User: Which surface of the target does this nanobody cover? The target is an aldehyde-activating protein from an unclassified Rhizobacter, possibly just one domain of it.

Target: MHQGSCHCGAVRLTLPSTPEVATDCNCSLCRRIGGPWVYFEFGTVTIEGHPGSTEAYVQGDKTLRTIRCRHCGCVTHWEPIDVKAGARHGVHLGNFDPRLIASVRVRKFDGADTWKFLDE

Starting nanobody: QVQLQESGGGLVQPGGSLRLSCAASGSIASMLYVGWYRQPPGKQREWVATILYDGSTYYADSVKGRFAISRDNAKNTVYLQMNDLKPEDTAVYYCNAYSTESNSWGQGTQVTVSS

Computed backbone of the complex, before any changes:
Amino acid sequence: MHQGSCHCGAVRLTLPSTPEVATDCNCSLCRRIGGPWVYFEFGTVTIEGHPGSTEAYVQGDKTLRTIRCRHCGCVTHWEPIDVKAGARHGVHLGNFDPRLIASVRVRKFDGADTWKFLDE
Amino acid sequence: QVQLQESGGGLVQPGGSLRLSCAASGSIASMLYVGWYRQPPGKQREWVATILYDGSTYYADSVKGRFAISRDNAKNTVYLQMNDLKPEDTAVYYCNAYSTESNSWGQGTQVTVSS
């Protein structure tokens, strides 16, 4: 099991399985907060300290809440606003051991312009 | 804050069935998801099943086809029907309910699958 946390430890995440692929998005928000991101079905990632120790940010088309620790500011994940079939979590791998990041295939995604993966 | 209490655990032979219940102290109709996790002896808690606000369900690969999650919003209760039980299903089972206001866990119920 892969466990991660924000820098201060108030928000802790446990992945339901080992991710094989992560997304490195270049959109305006992701350029500022980093990544890469892994995705799981909504409700399958264990997240302790949320919502009690977190704040949400909503922008753009207002389809997701980007979640950060209220104490240390680390972005930990995002979650969908409209919860329906196919809904997913986005989990920020910067909150995990760097060896996990090194072990996953990172795909670059052009969220700023084309909304397409760039490495294919 | 919604409080959750699991019940329905017990000792069962391999191939048997159990139905777990999770009673909530308040409304679960507005919960974005409700789910079941389990903690096998000496292991970390692992995800089992989730039912979303719209009724969609997801299952861990190890339980697909054998387990079914459901919710009864009128009774504020979530169920886990467990069929074709195997020794590796032995664990403490926890229910979980999440909204943007709260993330609640029950105290757990023991399931033991042994001959």
């Amino acid at each position: 099991m892969h466990q991660g946390s924000c820098h201060c430890g108030a928000v802790r995440l446990t992945l339901p399985s080992t991710p094989e692929v992560a997304t490195d998005c270049n959109c305006s928000l992701c350029r500022r907060i980093g990544g890469p991101w892994v995705y799981f079905e909504f409700g399958t990632v264990t997240i302790e300290g949320h919502p009690g120790s977190t704040e949400a940010y909503v922008q753009g088309d207002k389809t997701l809440r980007t979640i950060r620790c209220r104490h240390c500011g680390c972005v930990t994940h995002w979650e969908p606003i409209d919860v329906k079939a196919g809904a997913r979590h986005g989990v920020h791998l910067g909150n995990f051991d760097p060896r996990l990041i090194a072990s996953v295939r990172v795909r670059k995604f052009d969220g700023a312009d084309t909304w397409k993966f760039l490495d294919e | 804050q919604v409080q959750l209490q699991e019940s329905g655990g017990g000792l069962v032979q391999p191939g048997g069935s159990l139905r777990l219940s999770c009673a909530a102290s308040g409304s679960i109709a507005s919960m974005l998801y409700v789910g079941w996790y389990r903690q096998p002896p000496g292991k970390q808690r692992e995800w089992v099943a989730t039912i979303l606000y719209d009724g969609s369900t997801y299952y861990a690969d190890s339980v697909k086809g054998r387990f079914a999650i459901s919710r009864d919003n009128a009774k504020n209760t979530v169920y886990l029907q467990m069929n074709d039980l195997k020794p590796e299903d032995t664990a403490v089972y926890y229910c979980n309910a999440y909204s943007t206001e709260s993330n609640s866990w029950g105290q757990g119920t023991q399931v033991t699958v042994s001959s």

Model: It covers a patch of strands and loops, mainly the target's Glu41 to Ile47, His50, and part of the stretch from Glu79 to Gly86. All three CDR loops take part, along with the binder's framework residues Tyr37, Gln44 and Trp47. Numbering is sequential along each chain and follows no antibody scheme. All structures and binding effects here are computed, and only experiments could confirm them.

User: The first step is S56L+Y58M, in CDR2. How does it fare?

Model: It is computed to be strongly unfavorable. In the starting design, the binder's Ser56 rests against the target's Ala85, while Tyr58 lies against Glu41 and hydrogen-bonds to the Gly86 backbone. The variant has no reliable modelled pose. Two greasy side chains may suit this fairly polar edge poorly, but their effects cannot be separated.

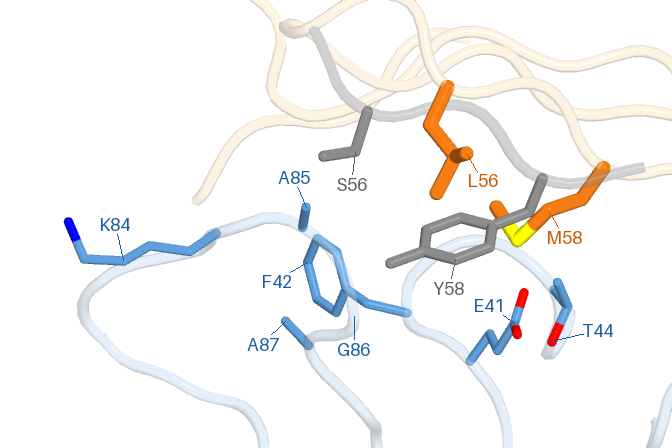
S56L+Y58M near the target's Glu41, Ala85 and Gly86, with old side chains in gray, new ones in orange and target residues in blue. Throughout, dashed lines are the polar contacts of just the one model drawn; the text goes by what most predictions agree on, which may be fewer bonds.

User: What about E101D, in CDR3?

Model: Predicted affinity decreases. The binder's Glu101 only grazes the target's Pro51, and with the shorter aspartate the complex cannot be placed with confidence. The charge is unchanged, and so faint a contact does not explain the loss.

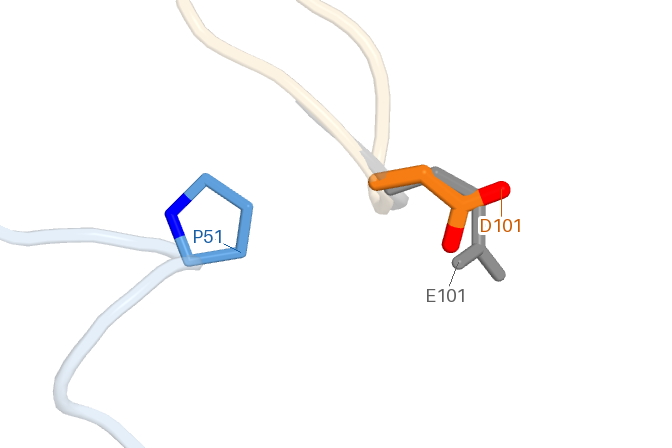
E101D beside the target's Pro51.

User: And L52F+E101D?

Model: That pair comes out far behind in the prediction. The binder's Leu52, in CDR2, nestles against the target's Phe42 and Val83, and the variant's pose is uncertain. The drop exceeds that of E101D alone, suggesting that a rigid phenyl ring fits this hydrophobic spot less well than leucine.

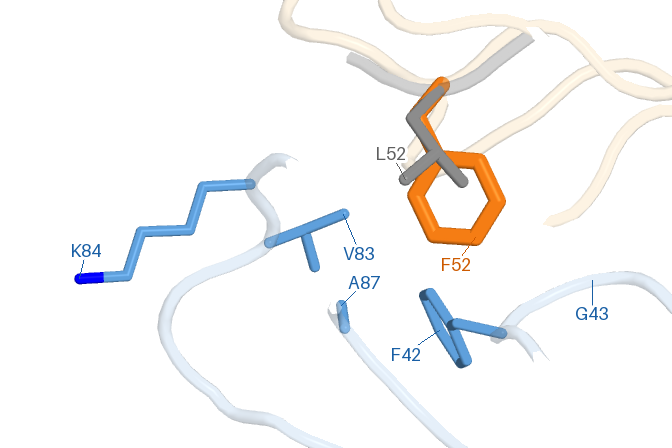
L52F, laid onto the earlier design's pose, near the target's Phe42 and Val83.

User: What does S102D do in CDR3?

Model: The prediction is essentially unchanged. Serine and aspartate both just brush the target's Pro51, so the added charge seems to find no partner. The starting design remains the current lead.

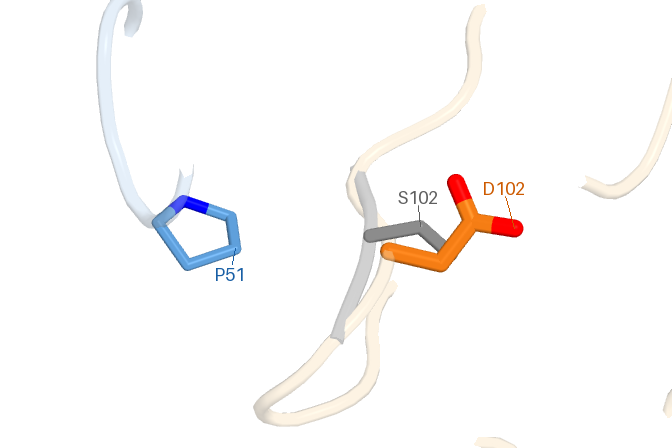
S102D next to the target's Pro51.

User: Next is Y58N, in CDR2.

Model: Predicted affinity increases, and this becomes the current lead. The binder's Asn58 keeps the contact with the target's Glu41 but gives up tyrosine's hydrogen bond to the Gly86 backbone. A compact polar amide may sit more comfortably beside that acid, although the contacts alone do not account for the gain.

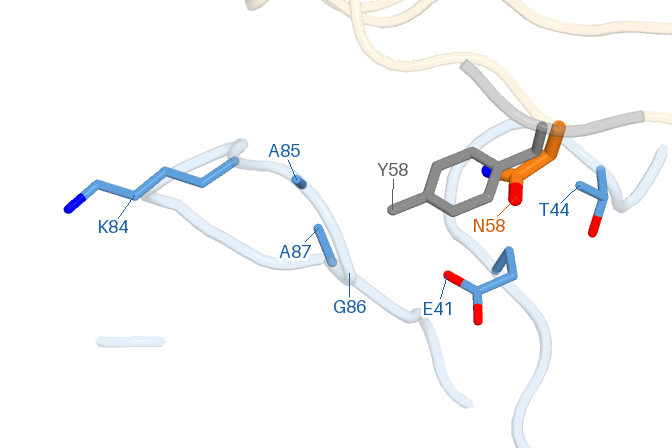
Y58N with the target's Glu41, Thr44 and Gly86.

User: How does S99N+N103M, both in CDR3, compare with that?

Model: It comes out ahead in the prediction, and both substitutions are carried forward. Binder position 99 skims the target's Pro51 before and after. Asn103 hydrogen-bonds to the backbone at the target's Ile47 and His50, whereas Met103 has only glancing contact with those residues and Pro51. Meanwhile, the binder's Tyr98 gains contact with Pro51, and its Thr100 with Arg65. The loop may settle better as a whole, but neither substitution can take the credit alone.

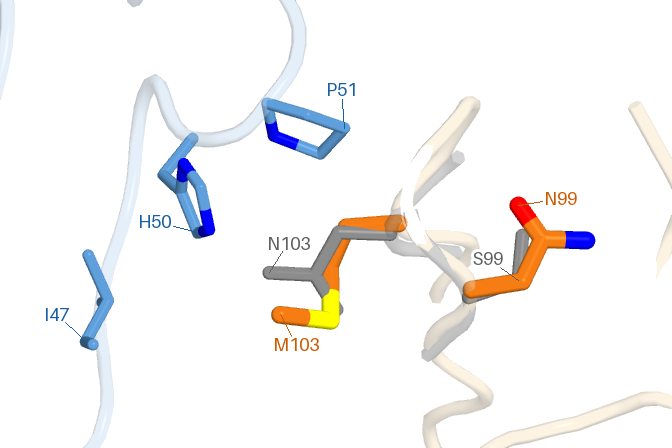
S99N+N103M near the target's Ile47, His50 and Pro51.

User: What happens with T100F, in the same loop?

Model: Predicted affinity holds about level. The binder's Thr100 touches the target's Arg65, and phenylalanine also reaches Glu79 and Ile81. Covering more surface brings no clear benefit, perhaps because the ring lies partly against charged groups. The current lead keeps threonine.

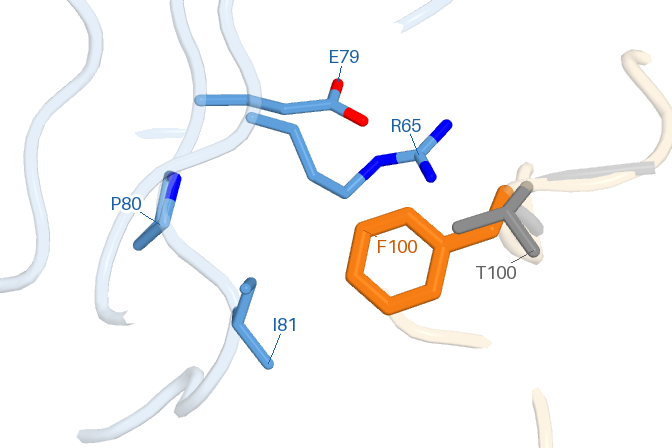
T100F among the target's Arg65, Glu79 and Ile81.

User: And D54S, in CDR2?

Model: This substitution is computed to be favorable and joins the current lead. The binder's Asp54 lies against the target's Lys84 and hydrogen-bonds to the Ala85 backbone, while serine keeps only the Lys84 contact. Removing an acid beside a lysine might seem costly, and the contacts do not explain the gain. One possibility is that a small neutral group is easier to shield from water here.

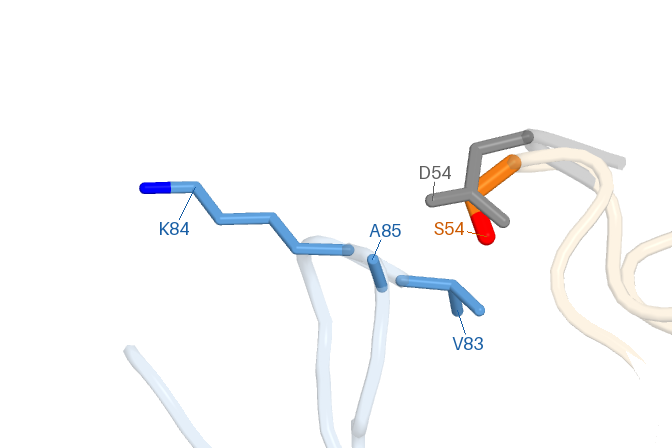
D54S beside the target's Lys84 and Ala85.

User: With Ser54 in place, what does T100F+S102D give?

Model: It comes out roughly even in the prediction, so the pair is not kept. The binder's Phe100 again extends from the target's Arg65 to Glu79 and Ile81, and Asp102, like serine, scarcely meets Pro51. This matches their earlier behavior as single substitutions.

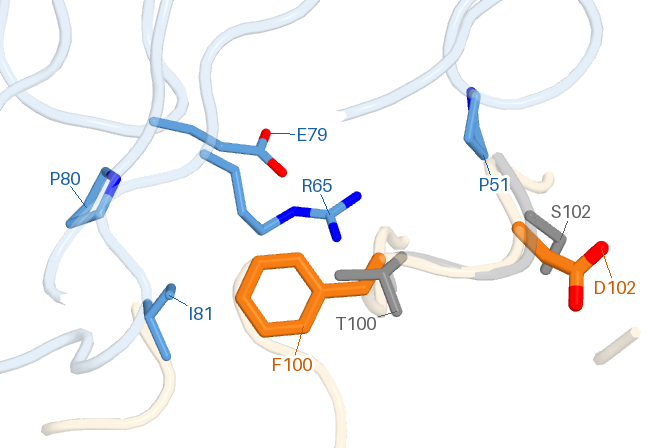
T100F+S102D with the target's Pro51, Arg65, Glu79 and Ile81.

User: And S102D by itself on the current lead?

Model: Again there is no appreciable predicted change, and serine stays. Binder position 102 remains at the fringe of the target's Pro51. The binder's Leu32, in CDR1, picks up a contact with the target's Phe42, without evident benefit.

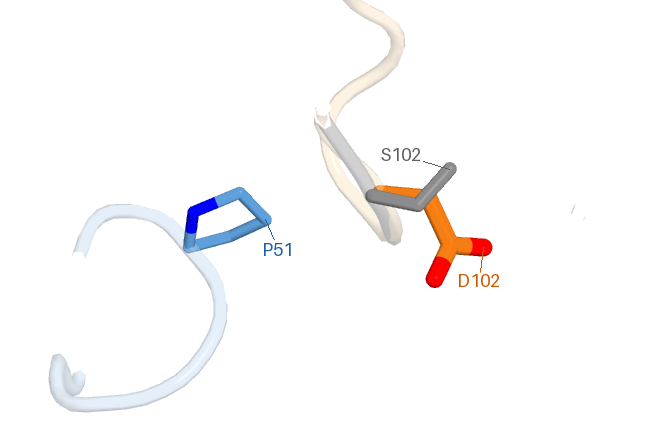
S102D alongside the target's Pro51.

User: What about Y98T, in CDR3?

Model: Predicted affinity decreases sharply. The binder's Tyr98 lies against the target's Phe42, His50, Pro51 and Glu79, and hydrogen-bonds to His50 and Glu79. With threonine, no dependable pose emerges. Threonine has a hydroxyl too, but it probably lacks both the reach for those bonds and the broad ring that fills the space between these residues.

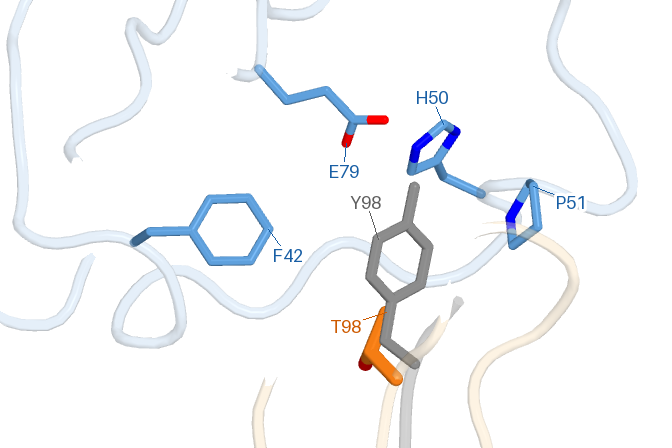
Y98T amid the target's Phe42, His50, Pro51 and Glu79.

User: How does E101D+M103N fare?

Model: The combination is computed to be unfavorable. Binder position 101 stays in faint contact with the target's Pro51. Asn103 restores the backbone hydrogen bonds at the target's Ile47 and His50, but the binder's Tyr98 loses its contact with Pro51. E101D already falls behind alone, so the loss cannot be pinned on Asn103. The regained bonds are simply not enough to rescue the pair.

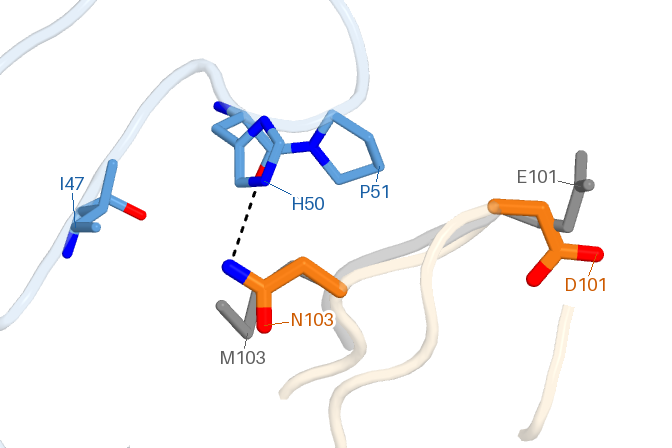
E101D+M103N near the target's Ile47, His50 and Pro51.

User: Next is T50N, in CDR2.

Model: It comes out well behind in the prediction, by a large margin. The binder's Thr50 sits against the target's Gly43 and hydrogen-bonds to its backbone, whereas the asparagine variant yields no trustworthy pose. Glycine lets a partner approach the main chain closely, and threonine's short reach probably suits that gap in a way a longer amide does not.

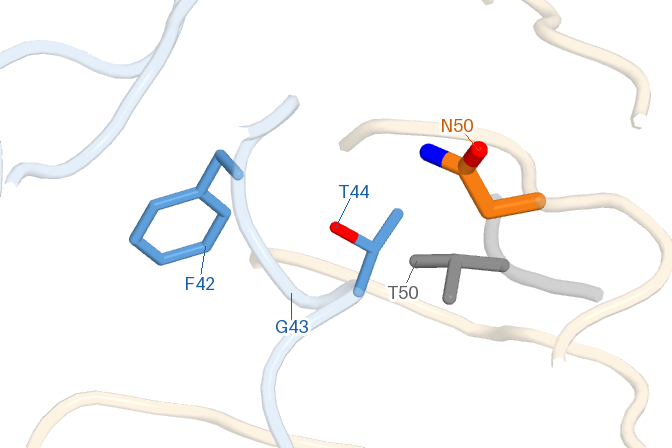
T50N by the target's Phe42, Gly43 and Thr44.

User: What does Y33L+N58K do, across CDR1 and CDR2?

Model: Predicted affinity decreases steeply. In the current lead, the binder's Tyr33 covers the target's Phe42 and Gly43, and Asn58 touches Glu41 and Thr44. Lysine could in principle pair with Glu41, but the variant's placement is too uncertain to tell. Losing the flat ring, adding a long charged chain, or both could be responsible.

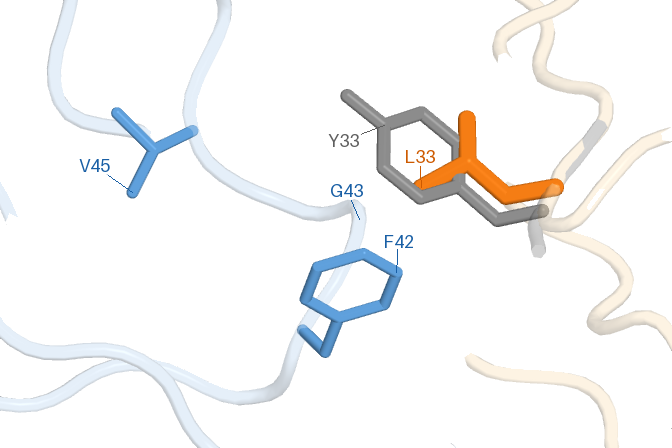
Y33L near the target's Phe42 and Gly43.

User: And Y53I+T100F, across CDR2 and CDR3?

Model: This pair comes out ahead in the prediction and becomes the current lead. The binder's Tyr53 hardly reaches the target's Val83, while isoleucine makes real contact, a natural match of branched hydrophobic side chains. Phe100 spreads over the target's Arg65, Glu79 and Ile81 as before. Since T100F is neutral in earlier steps, Ile53 is the likelier source of the gain, though it is not tested alone.

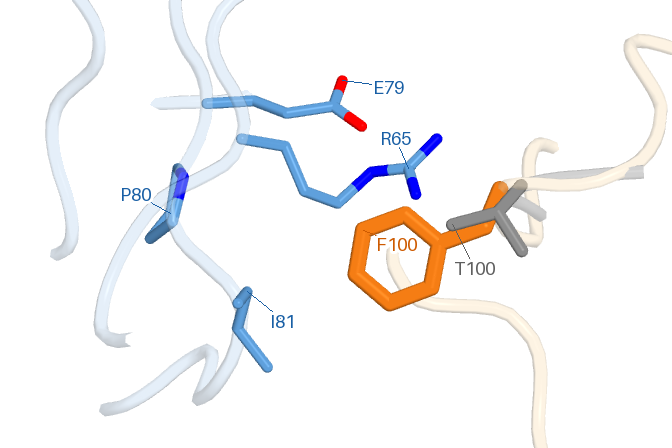
T100F with the target's Arg65, Glu79 and Ile81.

User: What follows from Y33L+I53W?

Model: It is computed to be highly unfavorable. The binder's Leu33 retains the target's Phe42 but loses Gly43, and Trp53 has only marginal contact with Val83, much like the original tyrosine. Both substitutions thin the contacts, so the blame cannot be divided. Still, each variant carrying Y33L falls far behind, which hints that the ring at binder position 33 matters.

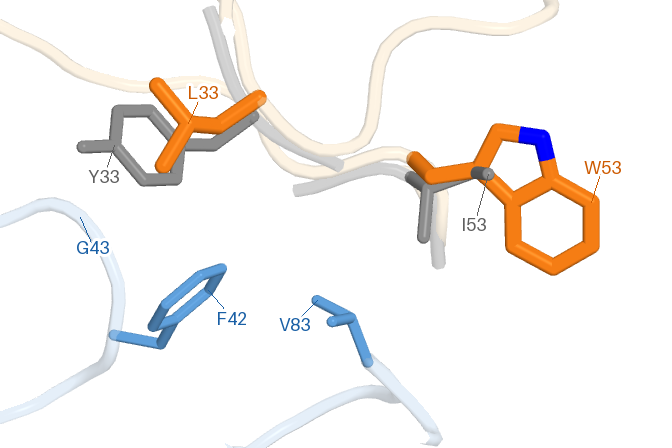
Y33L+I53W beside the target's Phe42, Gly43 and Val83.

User: How about F100Q?

Model: Predicted affinity barely moves, and the current lead keeps phenylalanine. The binder's Gln100 holds on to the target's Arg65 but lets go of Glu79 and Ile81, while its Leu32 gains contact with Phe42. The extra surface covered by the ring appears to contribute little.

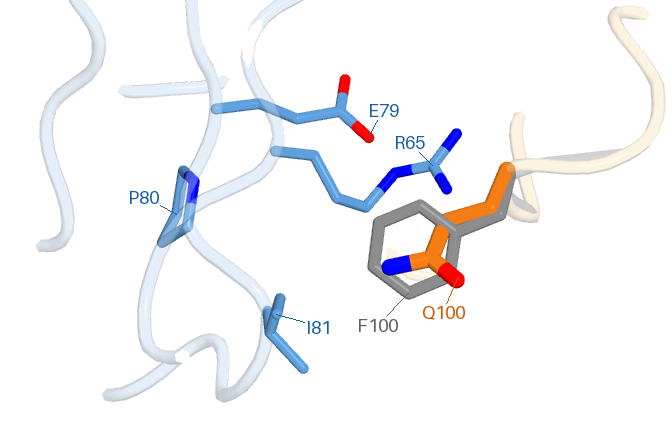
F100Q near the target's Arg65, Glu79 and Ile81.

User: Which design is best overall, and what does this target want from a binder?

Model: The best carries Y53I+D54S+Y58N+S99N+T100F+N103M. It comes out far ahead of the starting design in the prediction, with a confidently modelled interface.

Final nanobody: QVQLQESGGGLVQPGGSLRLSCAASGSIASMLYVGWYRQPPGKQREWVATILISGSTNYADSVKGRFAISRDNAKNTVYLQMNDLKPEDTAVYYCNAYNFESMSWGQGTQVTVSS

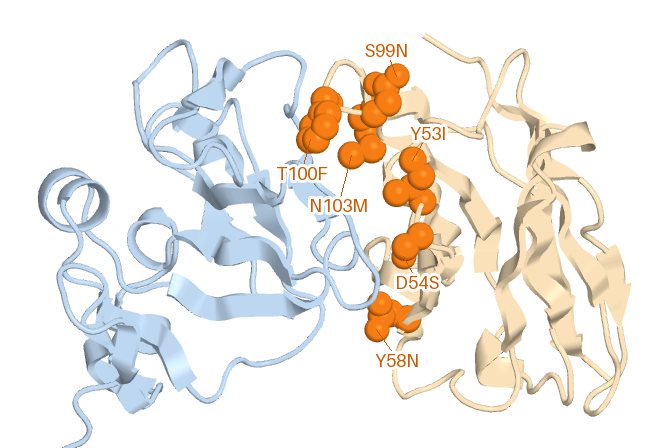
The whole final complex, with the target in pale blue, the binder in pale orange and the side chains that differ from the start as orange spheres.

The predictions favor keeping a core around the target's Phe42 and Gly43. The binder's Tyr98 supplies a ring against Phe42 and hydrogen bonds to His50 and Glu79, and its Thr50 offers a short hydroxyl-bearing side chain to the Gly43 backbone. With less direct evidence, they also favor the binder's aromatic Tyr33 over Phe42 and Gly43, and its aliphatic Leu52 against Phe42 and Val83. The framework contacts persist but are untested: the binder's Tyr37 with the target's Thr46, Gln44 with Gln3, and Trp47 with Pro16 and Thr44.

Around that core, the predictions favor compact side chains in the binder's CDR2: serine at 54 by the target's Lys84, asparagine at 58 by Glu41 and, probably, isoleucine at 53 against Val83. In CDR3, Asn99 and Met103 are favored as a pair, while position 100 tolerates threonine, phenylalanine or glutamine, and 102 serine or aspartate.

They argue against Y98T, T50N and E101D in the binder and, from combined substitutions only, against Y33L, large rings at 52 or 53, leucine at 56, and methionine or lysine at 58. Extra contacts are not a goal in themselves here, since several favorable steps give up hydrogen bonds and a wider footprint at binder position 100 leaves predicted affinity about the same.